Antibody Fv design against a Pirellulaceae CsbD-like protein

A helical arginine near the N-terminus marks this site on the target, a CsbD-like domain-containing protein from Pirellulaceae. The binder is an antibody Fv with a heavy chain (HC) and a light chain (LC), each numbered sequentially. Nothing here is measured: structures and outcomes alike come from computer modelling.

Target: MNWKQVKRQWPAVQNGIKRTWGKIDEMDLKMIHGERESFIRILAQRYHYTEAVAETKVDQFVACLQPDNESHQLPSWVSQRLQRCWDHVHFTSRR

Starting binder: VH: QVQLVQSGAEVKKPGASVKVSCKASGYSITLGDMHWVRQAPGQGLEWMGETSGYSGSPTYNEKFKGKATMTRDTSTSTAYMELSSLRSEDTAVYYCTISTKEYEALDYWGQGTLVTVSS VL: DIVMTQTPLSLSVTPGQPASISCRSSQSLLDLDGNNYLEWYLQKPGQSPKLLIYKASNRFSGVPDRFSGSGSGTDFTLKISRVEAEDVGVYYCFQNFDDPNTFGQGTKLEIK

Here is the predicted structure of the unmutated complex.
């Protein structure tokens, strides 16, 4: 997804965020409001990442939201894609 | 009823800066995204960037990063665009335009501000 | 960047005759919500641009029904069923699908 798409699809993206980062609560999601810089800042704060690490994780998460086919089960499709990308980002960060 | 009124024409020398204002009435600038569009003499339209209605956070066309700075003052319902290090090729009409959630388009436009940069 | 290509770049039309303007994007403008984020604007001589069509086919408030937009994905068309003298100006397509947002080159419409 690009960032215009993230804003348009924010309800579905929120579900993926909650599944990926359990410390992100509903108030945090309202503050993010589909905006990249707010997402980076809040993720860094909640997980004690540096801004650089948080930026990498946010950008990789959004990049992983690309559909294989038409988005016909958006919440379910989004969750599966995020998990695979999240696992990859997590391994990269530890190394 | 929605109206965007821009500051008046400016004549500047190379190297100077200019700050164009755009005052909204009949609509809260926090409820829509404010965009800036330029038009050089005899040329087409070029999107420069926008500020989020929600946060005021700017998104720039990469071409104008470092040249343009987009800000706002919600208390006066006014958006601003500052152009730094002006050159002759910055001579253009600069428009503000607001995108409302109803249409998700550039619904309402200011009258334009001519900035002339000459030696 | 998404490149927006308009054809023709100018046209001259007898009043009462139809006009058609094509806009082609370098990437699909069809989003996951089923909308095409393609808009049409008219800039009359000496005026600010004004919204005509949003989401490819919806007329903006106050736009006459002789204006219509069609197309999906990468190919879009603006049609004027009967050109009037007040329709003179430059027509732009615009994509609001991805940053940076981009305009077509413009199509100048004149009356014969």
């Amino acid at each position: 997804m690009n960032w215009k798409q993230v804003k348009r699809q924010w309800p579905a993206v929120q579900n993926g965020i909650k599944r990926t980062w359990g410390k992100i609560d509903e108030m945090d999601l309202k503050m993010i409001h589909g905006e990249r810089e707010s997402f980076i800042r809040i993720l860094a704060q909640r997980y004690h990442y540096t801004e650089a690490v948080a930026e990498t994780k946010v950008d990789q998460f959004v990049a992983c939201l690309q559909p294989d086919n038409e988005s016909h089960q958006l919440p379910s499709w989004v969750s599966q894609r995020l998990q695979r990308c999240w696992d990859h980002v997590h391994f990269t960060s530890r190394r | 009823q929605v109206q965007l009124v821009q500051s008046g024409a400016e004549v500047k020398k190379p190297g100077a800066s200019v700050k164009v204002s755009c005052k909204a009435s009949g609509y809260s600038i926090t409820l829509g995204d404010m965009h800036w569009v330029r038009q050089a003499p005899g040329q087409g339209l070029e999107w420069m960037g926008e500020t989020s209605g929600y946060s005021g956070s700017p998104t720039y066309n990469e071409k104008f990063k470092g040249k343009a700075t987009m800000t706002r003052d919600t208390s006066t319902s006014t958006a601003y665009m500052e152009l730094s290090s002006l050159r002759s090729e910055d001579t253009a009409v600069y428009y503000c335009t607001i995108s409302t959630k109803e249409y998700e388009a550039l619904d309402y436009w200011g009258q334009g501000t001519l900035v002339t940069v000459s030696s | 960047d998404i490149v927006m290509t308009q054809t023709p770049l100018s046209l001259s039309v007898t009043p009462g005759q139809p006009a058609s303007i094509s806009c082609r994007s370098s990437q699909s403008l069809l989003d996951l919500d089923g909308n095409n984020y393609l808009e049409w604007y008219l800039q009359k001589p000496g005026q600010s641009p004004k919204l005509l069509i949003y989401k490819a086919s919806n007329r903006f408030s106050g736009v006459p029904d002789r204006f219509s937009g069609s197309g999906s994905g990468t190919d879009f068309t603006l049609k004027i069923s009967r050109v009037e003298a007040e329709d003179v100006g430059v027509y732009y397509c615009f994509q609001n699908f991805d940053d940076p947002n981009t305009f077509g080159q413009g199509t100048k419409l004149e009356i014969k």

That arginine, target Arg8, pairs with LC Asp31, rests against LC Tyr37 and hydrogen-bonds to the LC Asn96 backbone. Target Lys4 forms salt bridges with HC Glu50 and LC Asp99, and target Asn2 meets LC Phe97 and Asp98. HC CDR-H2 covers the target stretch from Lys30 to Glu35. Each round mutates the baseline, the best design so far, and is compared with it.

Round 1. With LC L32Y + N96D, the binder is predicted to grip the target about the same. In CDR-L1, Tyr32 keeps target Pro67, trades Gln9 for Leu74 and makes a backbone hydrogen bond to His72. In CDR-L3, Asp96 adds a salt bridge to target Lys4. These contacts bring no net gain, and the baseline stays.

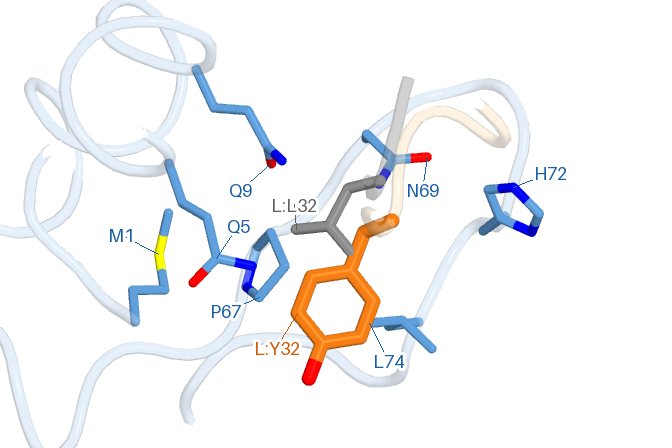
LC L32Y near target Gln9, Pro67, His72 and Leu74, with the old side chain gray, the new one orange and target residues blue. Only one of the repeated predictions is pictured each time, with dashes for its possible hydrogen bonds; a bond that most other predictions lack is treated as absent in the text.

Round 2. Predicted affinity for the HC Y54R + LC L32Y + N96D + N101S variant stays about the same. Like the tyrosine, HC Arg54 lies against target His33 and bonds to the Lys30 backbone, and it also reaches the Met31 backbone. LC Tyr32 touches target Met1 and Pro67, LC Asp96 again pairs with Lys4, and LC 101 only grazes that lysine. Nothing is kept.

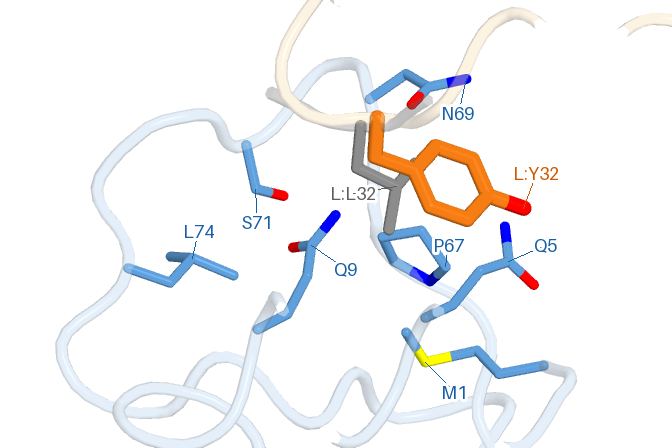
LC L32Y near target Met1, Gln9 and Pro67.

Round 3. Carrying HC Y54S + LC L32R + N96D, the binder is probably far weaker than the baseline. No reliable pose emerges. Asp96 is tolerated in earlier rounds, so suspicion falls on the other mutations: serine offers target His33 little surface, and arginine brings charge to the patch around target Pro67.

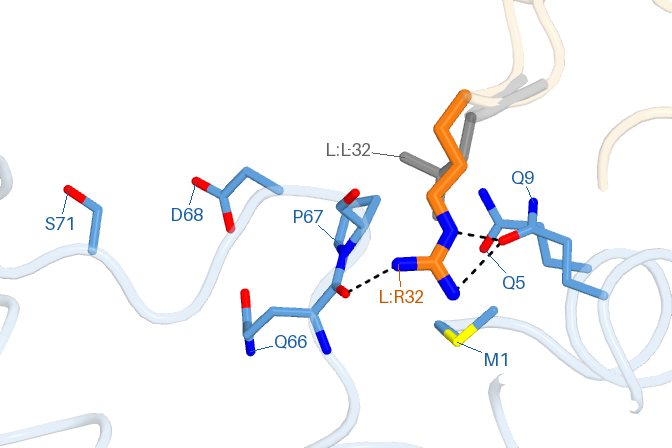
LC L32R near target Met1, Gln9 and Pro67.

Round 4. With HC S52F + LC Y37R installed, the binder is expected to be much inferior. The model cannot place it confidently. Phenylalanine cannot make the HC Ser52 hydrogen bond to target Glu35, and LC Arg37 puts a positive charge beside target Arg8. This round cannot separate the two effects.

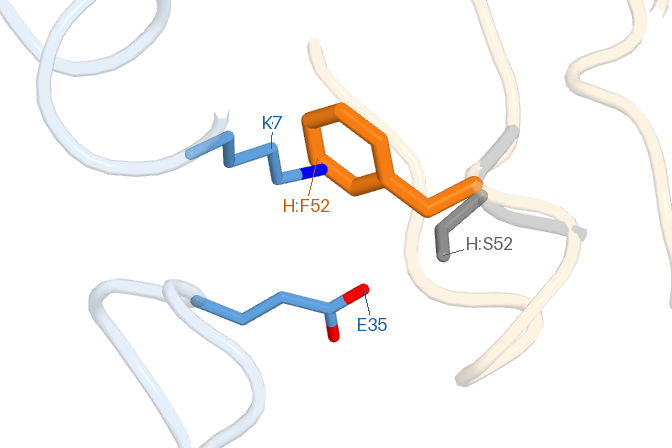
HC S52F overlaid on the earlier pose, near target Lys7 and Glu35.

Round 5. Modelled binding after HC Y54W + S57A + LC N96Q + D99G deteriorates sharply. The pose is uncertain. LC Gly99 gives up the salt bridge to target Lys4, and HC Trp54 adds bulk beside His33. Either could hurt, as could the changes at HC 57, which skims target Glu35, and LC 96 beside Arg8.

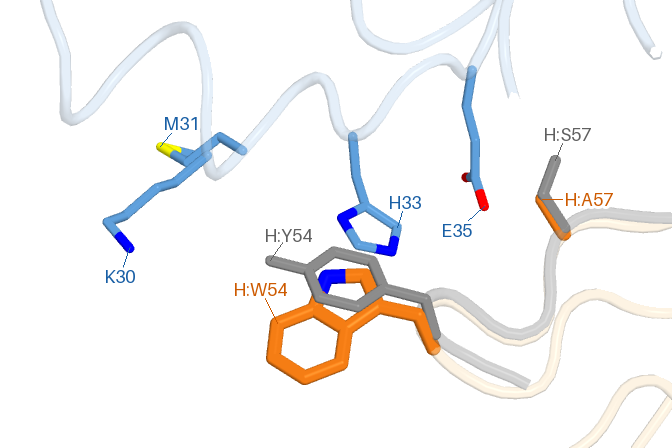
HC Y54W + S57A overlaid on the earlier pose, near target Lys30, His33 and Glu35.

Round 6. With LC D99Y + N101Q, the predicted grip is about the same. Tyr99 exchanges the salt bridge for packing against target Trp3 and Lys4, while Gln101 remains peripheral. HC Glu50 switches from target Lys4 to Lys7, and the LC Phe97 backbone gains a bond to Arg8. Lys4 apparently can do without these salt bridges when other contacts compensate. The baseline is unchanged.

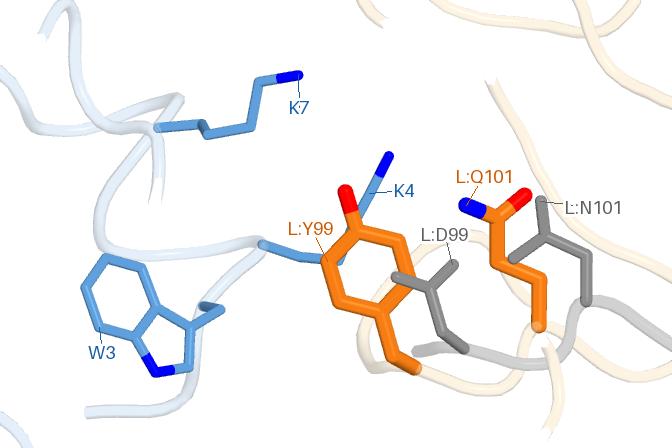
LC D99Y + N101Q near target Trp3, Lys4 and Lys7.

Round 7. Predicted affinity for the HC E50D + S57E + LC D33E variant goes down. No dependable contacts are available to explain it. HC Asp50 has less reach toward target Lys4, and HC Glu57 may repel target Glu35. LC 33 only brushes target Gln9 in the baseline.

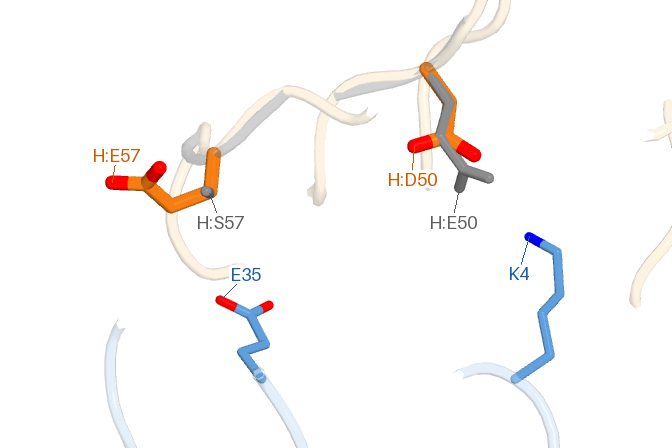
HC E50D + S57E overlaid on the earlier pose, near target Lys4 and Glu35.

Round 8. Carrying HC L31D + P58A + LC L32F, the binder is probably no stronger or weaker than the baseline. Neither HC position touches the target consistently, before or after. LC Phe32 keeps target Gln9 and Pro67 and adds Met1, so a ring again fits here without a clear benefit. The starting design remains the baseline.

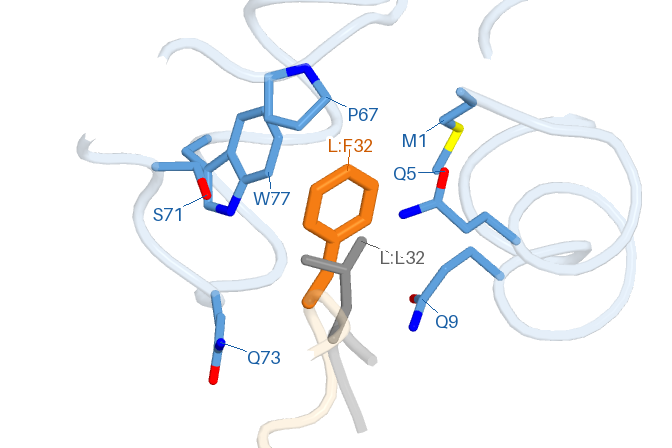
LC L32F near target Met1, Gln9 and Pro67.

Round 9. With LC D31E + Y37P + F97L + D98Q installed, the binder is predicted to be far inferior. Its placement is unresolved. The mutations disturb Asp31 and Tyr37 at target Arg8 together with Phe97 and Asp98 at target Asn2. Proline may also distort CDR-L1, but no single cause can be identified.

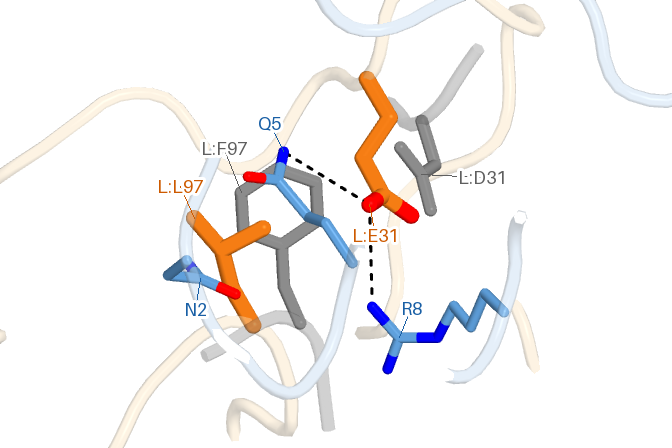
LC D31E + F97L near target Asn2, Gln5 and Arg8.

Round 10. Computed binding after HC E50D + Y54Q deteriorates. Again there is no trustworthy pose. Gln54 removes the ring that lies on target His33. E50D, which shortens a partner of target Lys4, now appears in two weaker variants, though never alone.

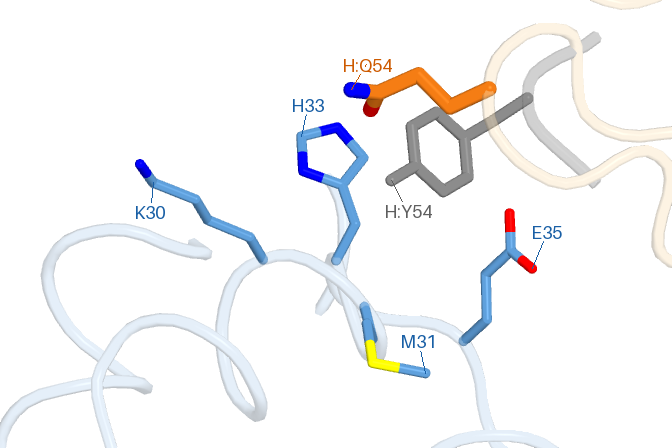
HC Y54Q near target Lys30, Met31 and His33.

Round 11. With HC S52D + S55V + LC N101S, the binder is predicted to grip the target better. Both HC serines originally hydrogen-bond to target Glu35. Asp52 instead forms a salt bridge with target Lys7 and a hydrogen bond with His33, despite sitting near the like-charged Glu35. Val55 packs against target Met31, His33 and Glu35, and HC Ser57 takes over hydrogen bonding to Glu35.

HC Tyr54 loses its bond to target Lys30, and LC Leu32 leaves Gln9. LC Ser101 still hardly reaches the target, so the CDR-H2 pair is the likelier source of the gain. All three mutations enter the baseline.

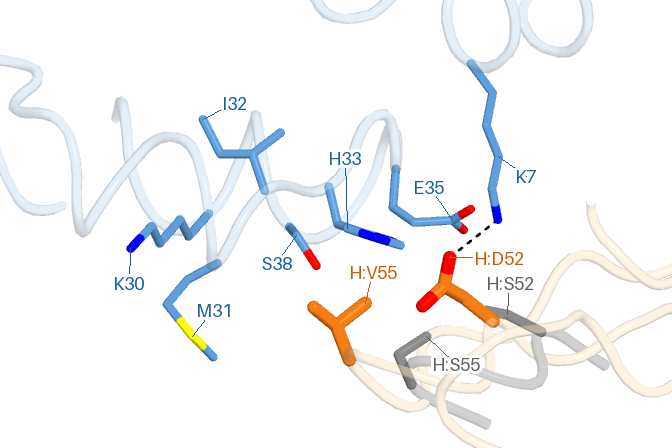
HC S52D + S55V near target Lys7, Met31, His33 and Glu35.

Round 12. Predicted affinity for the HC D33F + T59G + LC F97Y variant goes down steeply. No convincing pose is found. HC Phe33 removes a salt bridge to target Lys7, a plausible cause. HC Thr59 only skims target Glu35 and LC Phe97 bonds to Asn2 through its backbone, but changing either could shift a loop.

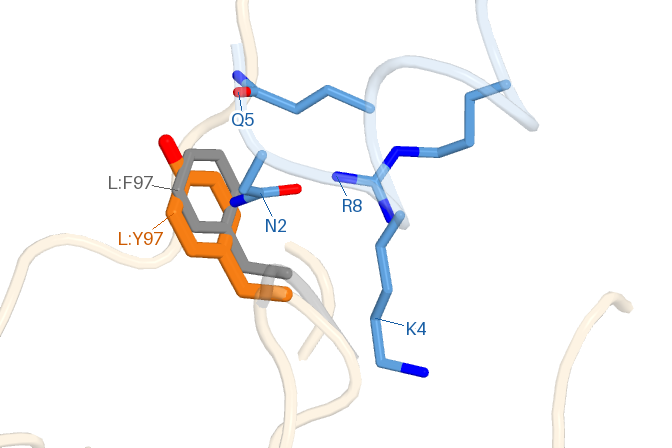
LC F97Y near target Asn2, Lys4, Gln5 and Arg8.

Round 13. Carrying HC E104D + LC Y37R, the binder is probably stronger than the baseline. In CDR-H3, Glu104 scarcely reaches target Arg8, whereas Asp104 forms a salt bridge with it. LC Arg37 packs against Arg8 despite their shared charge, which nearby aspartates may offset. HC Ser57 loses its bond to target Glu35. Both mutations are kept. This casts suspicion on S52F in round 4, although the background differs.

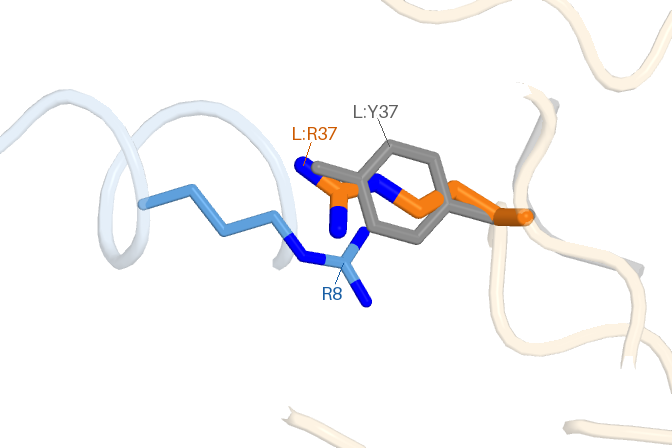
LC Y37R beside target Arg8.

Round 14. With HC E50N + P58A + LC L32F + N96F installed, the binder is expected to be superior. LC Phe32 retains target Met1, Gln5 and Pro67 and adds Gln9 and Leu74. LC Phe96 replaces a hydrogen bond to target Lys4 with packing and keeps the backbone bond to Arg8. HC Asn50 gives up the Lys4 salt bridge, HC Ala58 brushes target Glu37, and HC Ser57 regains its bond to Glu35.

All four mutations join the baseline. L32F and P58A bring no gain in round 8, so the benefit may come from the other two or from the combination. Losing the Glu50 salt bridge also looks insufficient to explain the E50D results.

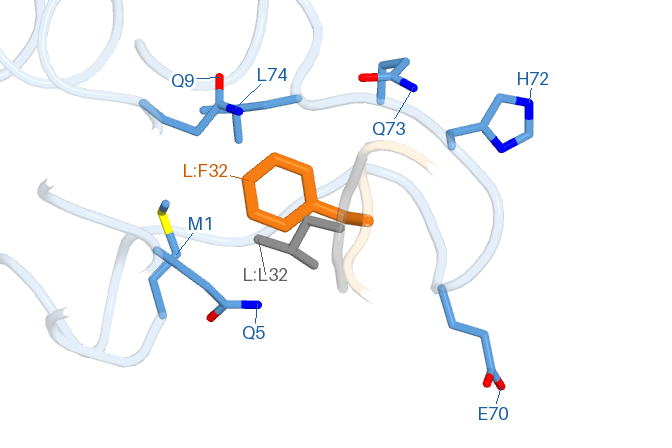
LC L32F near target Met1, Gln5, Gln9 and Leu74.

Round 15. Modelled binding after HC D52S + Y54R + D104E + LC R37Y deteriorates greatly. HC Ser52 returns to target Glu35, abandoning Lys7 and His33, and HC Ser57 loses its Glu35 bond. HC Arg54 still packs on target His33, HC Glu104 pairs with Arg8 this time, and LC Tyr37 lies against Arg8. The lost Asp52 contacts are the most visible explanation, though they are not tested alone.

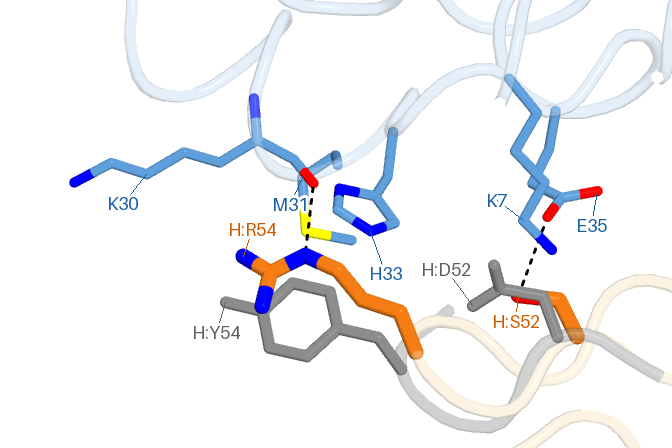
HC D52S + Y54R near target Lys7, His33 and Glu35.

Round 16. With HC Y54A + LC F32N + D99E, the predicted grip is far worse. The model settles on no clear pose. HC Ala54 removes the ring at target His33, LC Asn32 removes the ring spanning Met1, Pro67 and Leu74, and LC Glu99 lengthens a partner of Lys4. Lost packing is a reasonable guess.

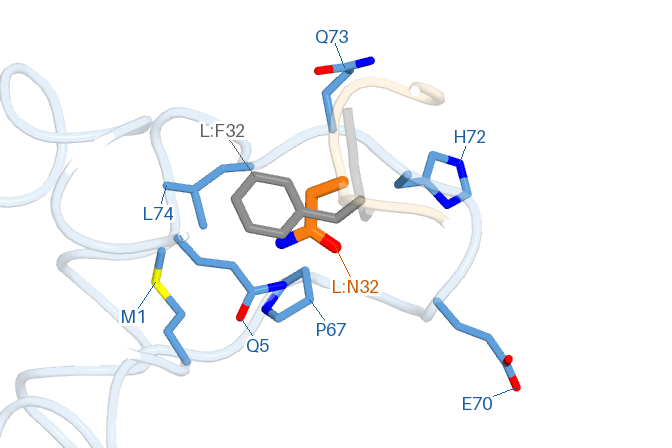
LC F32N overlaid on the earlier pose, near target Met1, Pro67 and Leu74.

The best design is that of round 14, carrying HC E50N + S52D + S55V + P58A + E104D and LC L32F + Y37R + N96F + N101S. It is predicted to bind far better than the start, with moderate confidence in the interface.

Final binder: VH: QVQLVQSGAEVKKPGASVKVSCKASGYSITLGDMHWVRQAPGQGLEWMGNTDGYVGSATYNEKFKGKATMTRDTSTSTAYMELSSLRSEDTAVYYCTISTKEYDALDYWGQGTLVTVSS VL: DIVMTQTPLSLSVTPGQPASISCRSSQSLLDFDGNNRLEWYLQKPGQSPKLLIYKASNRFSGVPDRFSGSGSGTDFTLKISRVEAEDVGVYYCFQFFDDPSTFGQGTKLEIK

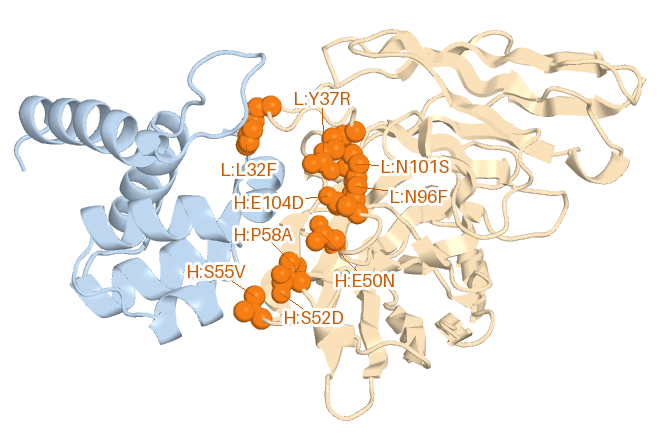
The final complex, with the target pale blue, the binder pale orange and side chains that differ from the start as orange spheres.

The predictions favor aspartates facing the target's basic helix: HC Asp33 and Asp52 at Lys7, HC Asp104 and LC Asp31 at Arg8, and LC Asp99 at Lys4. Target Lys4 also accepts aromatic packing from LC 96 or 99, and Arg8 tolerates LC Arg37 alongside HC Asp104. Around target Met31, His33 and Glu35, the preferred set is HC Tyr54 and Val55 for packing and Ser57 for hydrogen bonding. The target patch of Met1, Pro67 and Leu74 suits a large hydrophobic side chain at LC 32, while LC Phe97 and Asp98 cover target Asn2.

The predictions argue against phenylalanine at HC 33 or 52, reverting HC 52 to serine, small side chains at HC 54, aspartate at HC 50, arginine or asparagine at LC 32, and replacing LC Phe97. Every mutation is tested alongside others, so these preferences are inferred from combinations.